# Side-chain changes in an antibody Fv against elongation factor 1-beta

A binder to this site on elongation factor 1-beta from Methanomicrobiaceae had to cover small aliphatic side chains on β-strands while accommodating the carboxylates and lysines among them. Burying the former generally pays, whereas stripping water from the latter is costly unless they find a partner. All structures and binding effects described here were predicted by computation, not measured.

Target sequence: MGDVAVIIKIMPTSPEVDLDALQALIKEKLPGTQDLVVEPIGFGLSSLKAAIVVPDAEGSTEEAEATLRGLEGVESAEIVSVTLT

Starting Fv: VH: QVQLQQSGPRLVRPSQTLSLTCAISGDSITTNYHDWSWIRQSPSRGLEWLGRTLVYRRWYNDYAVSVKSRITVNPDTSRNQFTLQLNSVTPEDTALYYCARELDIPSSLYAYYIDYWGQGTLVTVSS VL: QSALTQPASVSGSPGQSITISCTGTSSDVGRLDDVNWYQQHPDKAPKVLLYEVSKRASGVSSRFSGSKSGNTASLTISGLQAEDQADYHCSSNGDNNRLVFGGGTKLTVL

The predicted pose of the binder on its target:
């Protein structure tokens, strides 16, 4: 049975958020995290893009998204893609 | 065999919306893990990826930062097509526009390549 | 943020081998095995030649091969033929999962 990788774009609450600490927190709360990339979005701002392996099952991608939205320092988390593992 | 057939107006006035349609044959727009994208080509900027739409239980989008505020890529499952809408165009948007199918690169979790391109539509933005 | 650099043109004679380079950074070409190559004849859409650095798309001659070292990918065409005269584009996803392209290389067969 398969897994999928959900790709989630994460916006920090402010430019002062410690992105290294946030990345560590994401890995702790979502152990399926395979990759975290800092994406410059212009004007001194950055976002994170996370690839998180979840089961290919109803609700799994939404649970990962909701977990990220609940983290301290996260303004938004939105799924932008789902890819094969 | 997959084919992507483009249609839409070739002349658009500044400040208006550029709209193009890509009809898919030999595949379904709802096939999991097949992503549907738009690319444009101009002499000054070369090939430029604009954005994609894809389905996994629901529809998702990802757009290039340079056009994010103006672009929408919409699926039409009943007609097996997808569209590009680019709002508030300027002469800088004059280009040859392609639709495309993207597939995952097996060795990378979120890397893609294009295996089929549409025939191209030259869109001129001019008064 | 990164632009992929290709030579503007290369040339070769029938039967020779030529190589086209595609140079990026450690954030794109050097990060993943995600370099792709597209062939574009005049007034035609591009078509995929290679993906994943070195894998040939269906129907592509074994005369086309690809490699990568550090931040530079290479397309090699052996046994050059007149029909190989075209524009060649490289692409990579880099660290932002969106495709970026090189400036393109015009290959002339003399």

Numbering runs sequentially along each chain. Binder residues are marked heavy or light; unmarked residues belong to the target. Each variant was made from, and compared with, the best design so far, called the incumbent.

## Heavy D104A

Heavy D104, in CDR-H3, lay against target T83 and hydrogen-bonded to the L84 backbone. With the change to alanine, predicted affinity rose, and the variant became the incumbent. Alanine only grazed T83, so burying the carboxylate may have cost more than its hydrogen bond returned.

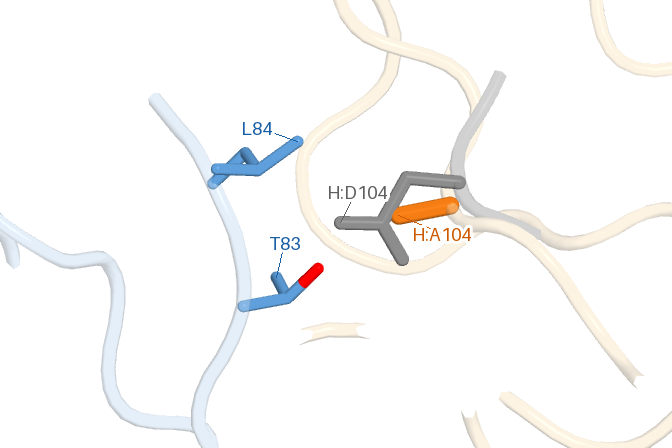
Heavy D104A beside target T83 and L84, with the old side chain gray, the new one orange and target residues blue. Throughout, dashed lines are the polar contacts of just the one model drawn; only those that persist from model to model count as bonds in the text.

## Heavy Y110F

Heavy Y110, in CDR-H3, contacted target I7, D35 and A51, hydrogen-bonding to D35. In the phenylalanine variant, modelled binding was about as strong as in the incumbent, which was retained. The ring kept its packing without the hydrogen bond, suggesting that the hydroxyl was dispensable.

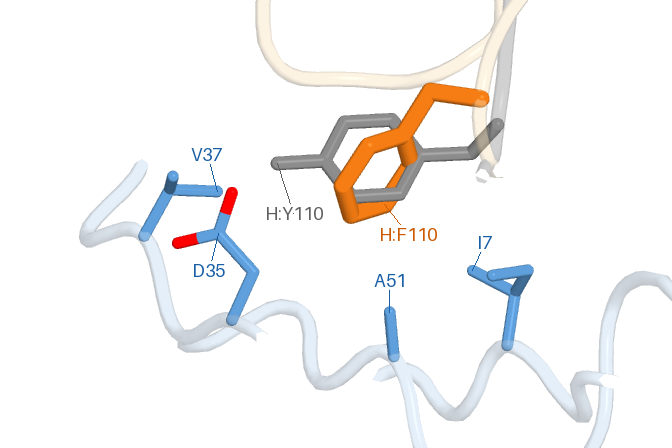
Heavy Y110F with target I7, D35, V37 and A51.

## Heavy L54I/Y110F

This variant changed heavy L54, which met target S81 from CDR-H2, along with heavy Y110 over I7, D35 and A51. The pair hurt predicted binding and was dropped. Isoleucine still met S81, phenylalanine additionally reached V37, K49 and A50, and heavy R58 and heavy Y60 engaged E62. These added contacts did not explain the decline.

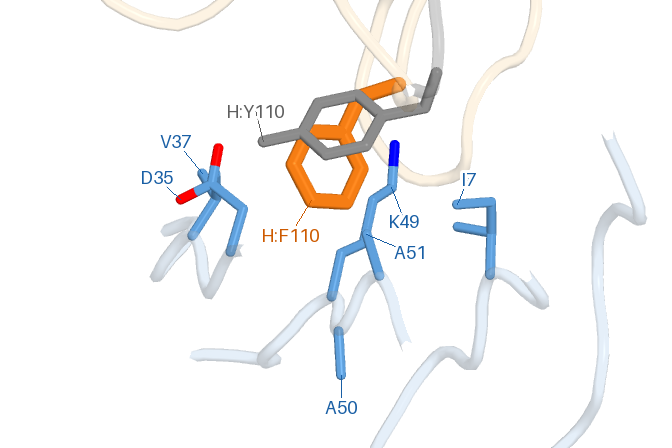
Heavy Y110F amid target I7, D35, V37, K49, A50 and A51.

## Heavy Y112F

Heavy Y112, in CDR-H3, hydrogen-bonded to target S81. Following the change to phenylalanine, the computed complex was about equally stable, and the incumbent stayed. The new ring had no persistent target contact, implying that the hydrogen bond had contributed little.

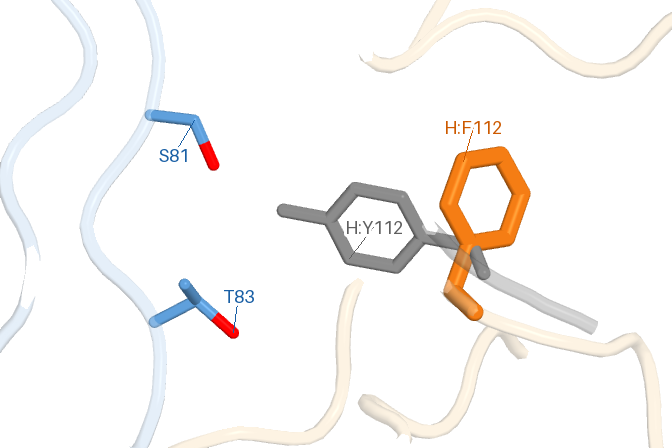
Heavy Y112F near target S81 and T83.

## Heavy L54V

Valine replaced heavy L54, which rested on target S81. According to the prediction, this variant bound much like the incumbent, and it was not adopted. The shorter side chain still reached S81, so leucine's extra carbon appeared unnecessary.

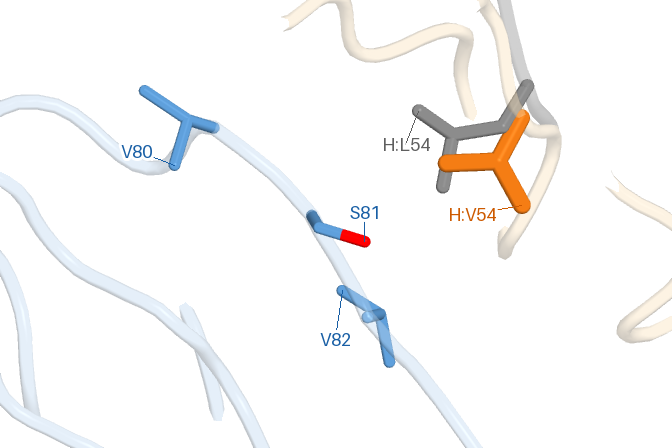
Heavy L54V beside target V80, S81 and V82.

## Heavy R57M/light R31Y

Heavy R57, in CDR-H2, formed a salt bridge with target D56 and lay along A57 and E58; light R31, in CDR-L1, paired with D35. With both replaced, predicted affinity fell sharply, and the variant was discarded. No reliable arrangement of the complex emerged. Losing two salt bridges was a plausible cause, although their shares could not be separated.

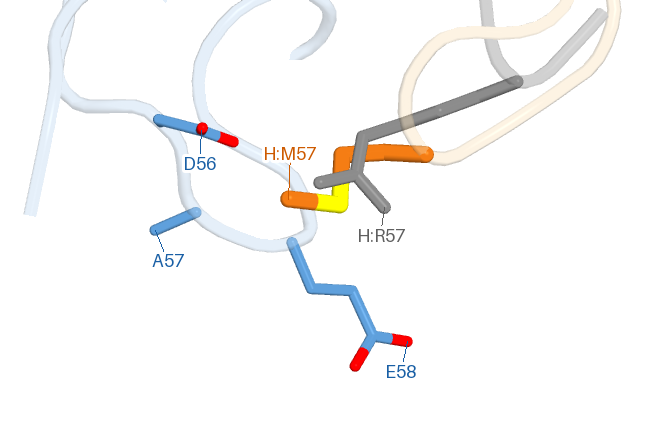
Heavy R57M with target D56, A57 and E58.

## Heavy Y33F/Y110F

Heavy Y33, in CDR-H1, touched target T83 and L84, while heavy Y110 covered I7, D35 and A51. In the double phenylalanine variant, modelled binding was stronger than in the incumbent, and both changes were carried forward. Heavy F33 added V4 and V82, and heavy F110 added V37, K49 and A50. Without hydroxyls, the rings perhaps settled better onto these largely aliphatic patches. Because heavy Y110F alone had been neutral, the gain probably required heavy Y33F, independently or in concert.

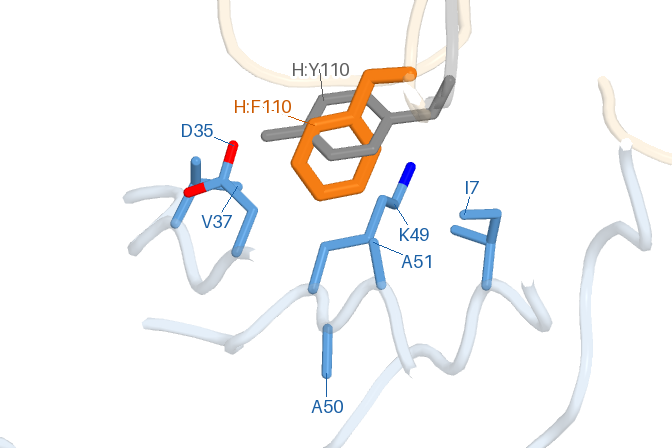
Heavy Y110F against target I7, D35, V37, K49, A50 and A51.

## Heavy Y56K/F110W

Heavy Y56, in CDR-H2, contacted target V4 and V82 and hydrogen-bonded to D56, while heavy F110 occupied the patch around I7 and A51. Substituting lysine and tryptophan greatly hurt predicted binding, and neither was kept. The binder could not be placed with confidence. Lysine may have forfeited aromatic packing, tryptophan may have been too bulky, or both.

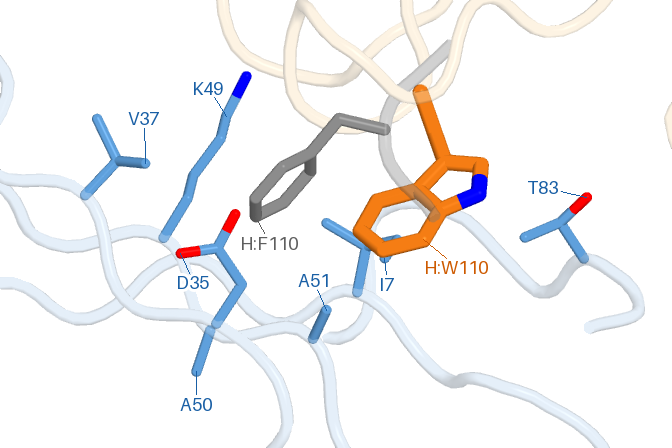
Heavy F110W with target residues including I7, D35, V37 and A51.

## Heavy A104E

Heavy A104 made only glancing contact with target T83. Following its change to glutamate, the computed complex was less stable, so alanine remained. Glutamate merely brushed T83 and L84. Elsewhere, heavy F110 lost A50, although heavy R58 paired with E62 and the light N96 backbone bonded to K49. Both acids had now fared worse than alanine, suggesting that an unpartnered negative charge was unwelcome here.

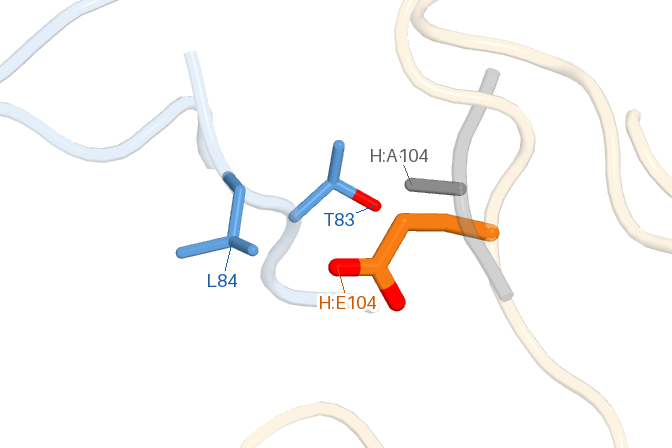
Heavy A104E beside target T83 and L84.

## Heavy Y60I

Heavy Y60, in CDR-H2, lay against target I79 and V82. The isoleucine variant was predicted to bind about as well as the incumbent, which stood. Isoleucine contacted I79 and V80; among other shifts, heavy R58 gained a salt bridge to E62 and light R98 lost one to E39. Aliphatic packing apparently sufficed at this position.

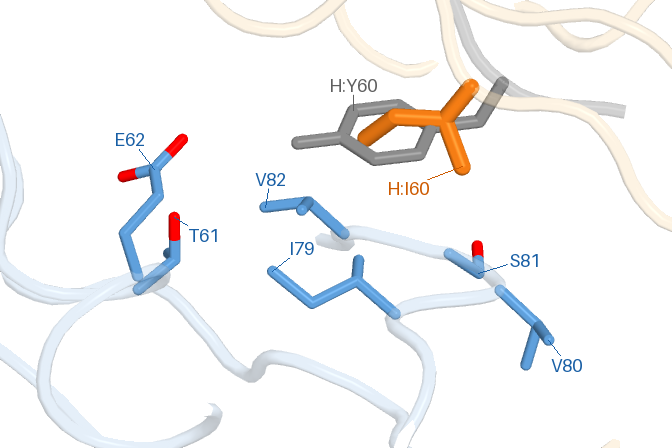
Heavy Y60I near target E62, I79, V80 and V82.

## Heavy Y60W/light D95L

Heavy Y60 touched target I79 and V82, and light D95, in CDR-L3, touched V37. With tryptophan and leucine in their places, predicted affinity dropped steeply, and the pair was rejected. No trustworthy structure was available to explain this. Crowding by the indole was possible, but neither change was tested alone.

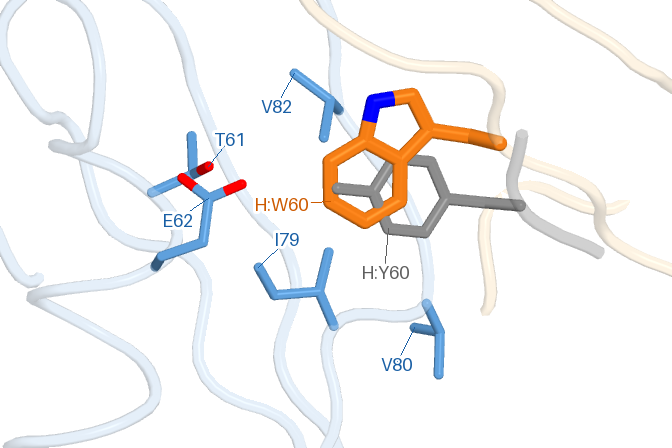
Heavy Y60W with target T61, E62, I79, V80 and V82.

## Heavy N32R/light N93S

Neither heavy N32, in CDR-H1, nor light N93, in CDR-L3, consistently touched the target. In this variant, modelled binding was stronger than in the incumbent, which it replaced. Heavy R32 formed a salt bridge with D56, light S93 still lacked a stable contact, and heavy Y60 lost V82. The new charge pair was the likelier explanation, though an indirect effect of serine could not be excluded.

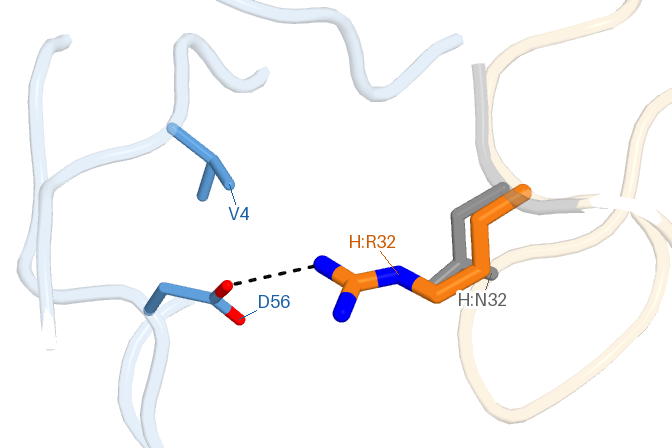
Heavy N32R beside target V4 and D56.

## Heavy L54I/light R98P

Heavy L54 contacted target S81 and V82. Light R98, in CDR-L3, paired with E39 but sat near the like charges of K9 and K49. Changing them to isoleucine and proline helped predicted binding, giving a new incumbent.

Isoleucine retained only S81, and proline made no lasting contact. Heavy R57 gained a hydrogen bond to the D56 backbone, and heavy R58 and heavy Y60 engaged E62. Heavy D62 lost its salt bridge to K49, while heavy K68 no longer lay near K9. Since heavy L54I had earlier appeared in a losing pair, relief of positive-charge repulsion seemed the more plausible reason, but no variant isolated it.

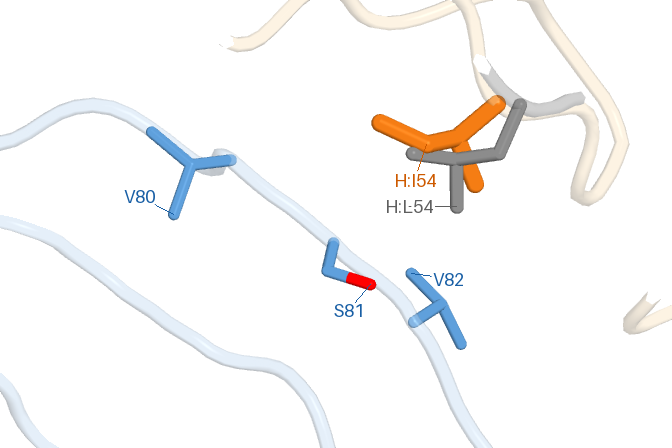
Heavy L54I with target V80, S81 and V82.

## Heavy Y56V/R58K

Heavy Y56 contacted target V4, T61 and V82 and hydrogen-bonded to D56; its CDR-H2 neighbor heavy R58 paired with E62. Following the double change, the computed complex was less stable, and the incumbent was kept. Lysine preserved the salt bridge, whereas valine reached only V82, pointing to the missing tyrosine as the probable cause.

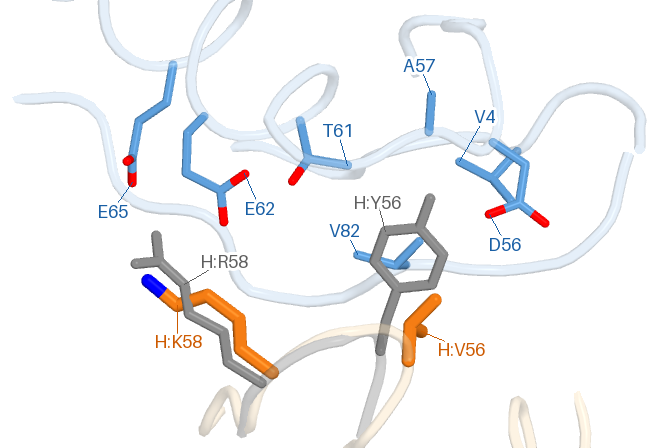
Heavy Y56V/R58K near target V4, D56, T61, E62 and V82.

## Heavy Y112V/light G94E

Heavy Y112 hydrogen-bonded to target S81, and light G94, in CDR-L3, skimmed E39 and K49. According to the prediction, the variant bound much as the incumbent did, and it was not carried forward. Neither new residue held a target contact. Light D95 was no longer close to E39, and light N96 lost its bond to the P40 backbone, effects that may have offset each other. Heavy Y112 again appeared dispensable.

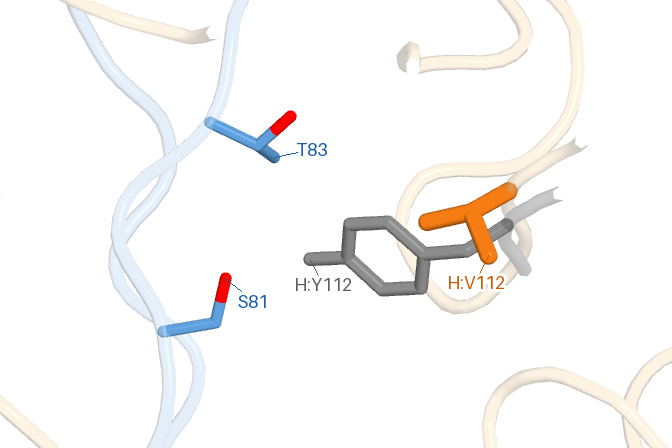
Heavy Y112V beside target S81 and T83.

## Heavy L109F/light D95T

Heavy L109, in CDR-H3, rested on target A5 and A51, and light D95 lay near the similarly charged E39. With phenylalanine and threonine substituted, predicted affinity held roughly steady, leaving the incumbent in place. Phenylalanine added Q34 and threonine settled against E39, but light N96 lost its hydrogen bond to S47. Gains and losses possibly cancelled.

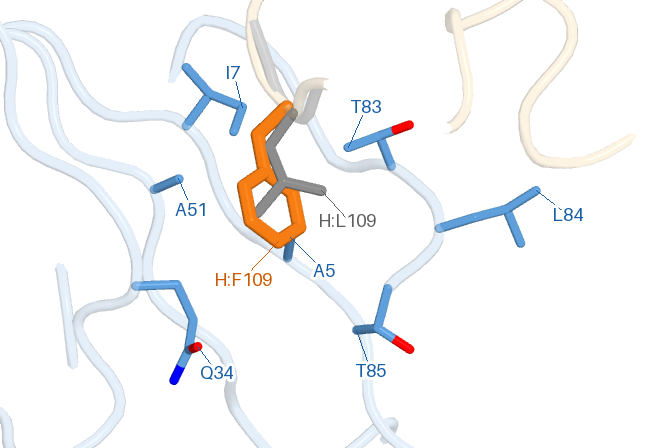
Heavy L109F with target residues including A5, Q34 and A51.

## Heavy F110G/light R31P

Heavy F110 spanned target I7, D35, V37, K49, A50 and A51, and light R31 formed a salt bridge with D35. In this variant, modelled binding was weaker than in the incumbent, and the changes were dropped. Glycine scarcely reached I7, and proline had no stable contact. Light N96 lost hydrogen bonds to E39, P40 and S47, although light D95 gained contact with E39. Loss of the ring, the salt bridge or both probably accounted for the decline.

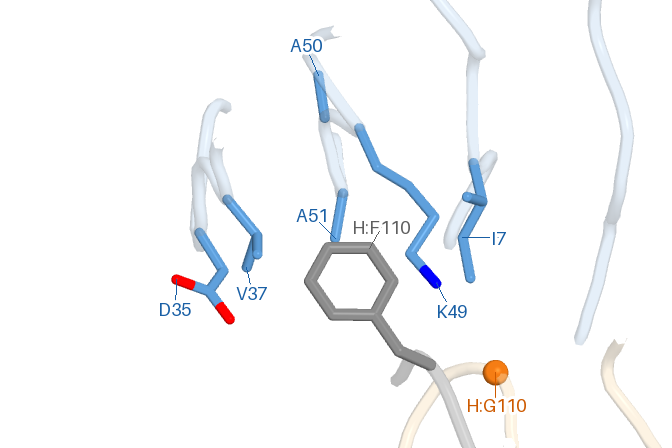
Heavy F110G amid target I7, D35, V37, K49, A50 and A51.

## Heavy N32R/Y33F/L54I/D104A/Y110F with light N93S/R98P

The best design overall arose from the heavy L54I/light R98P variant. It was predicted to bind far better than the starting Fv, with a confidently modelled interface.

Final Fv: VH: QVQLQQSGPRLVRPSQTLSLTCAISGDSITTRFHDWSWIRQSPSRGLEWLGRTIVYRRWYNDYAVSVKSRITVNPDTSRNQFTLQLNSVTPEDTALYYCARELAIPSSLFAYYIDYWGQGTLVTVSS VL: QSALTQPASVSGSPGQSITISCTGTSSDVGRLDDVNWYQQHPDKAPKVLLYEVSKRASGVSSRFSGSKSGNTASLTISGLQAEDQADYHCSSSGDNNPLVFGGGTKLTVL

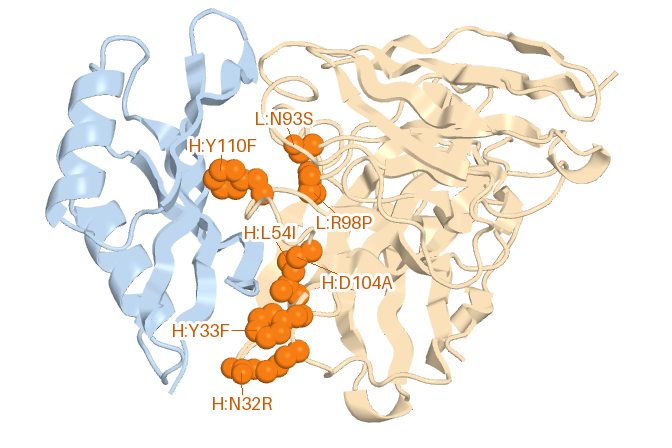
The whole final complex, with the target pale blue, the binder pale orange and side chains that differ from the start as orange spheres.

The predictions favored aromatic rings over the target's aliphatic patches: heavy F33 on V82, T83 and L84, heavy F110 around I7 and A51, and heavy Y56 between V4, D56 and V82. They also favored basic residues facing target acids, with heavy R32 and heavy R57 at D56, heavy R58 at E62 and light R31 at D35. Much of this evidence came from paired changes, so individual contributions remained inferred. Heavy positions 54, 60, 109 and 112 tolerated some alternative nonpolar side chains.

The predictions disfavored an acid at heavy position 104, where alanine served better, and possibly a positive charge at light position 98, near target K9 and K49. They also argued against combinations that removed the rings at heavy positions 56 or 110, stripped the arginines facing D35 and D56, or placed tryptophan at heavy positions 60 or 110.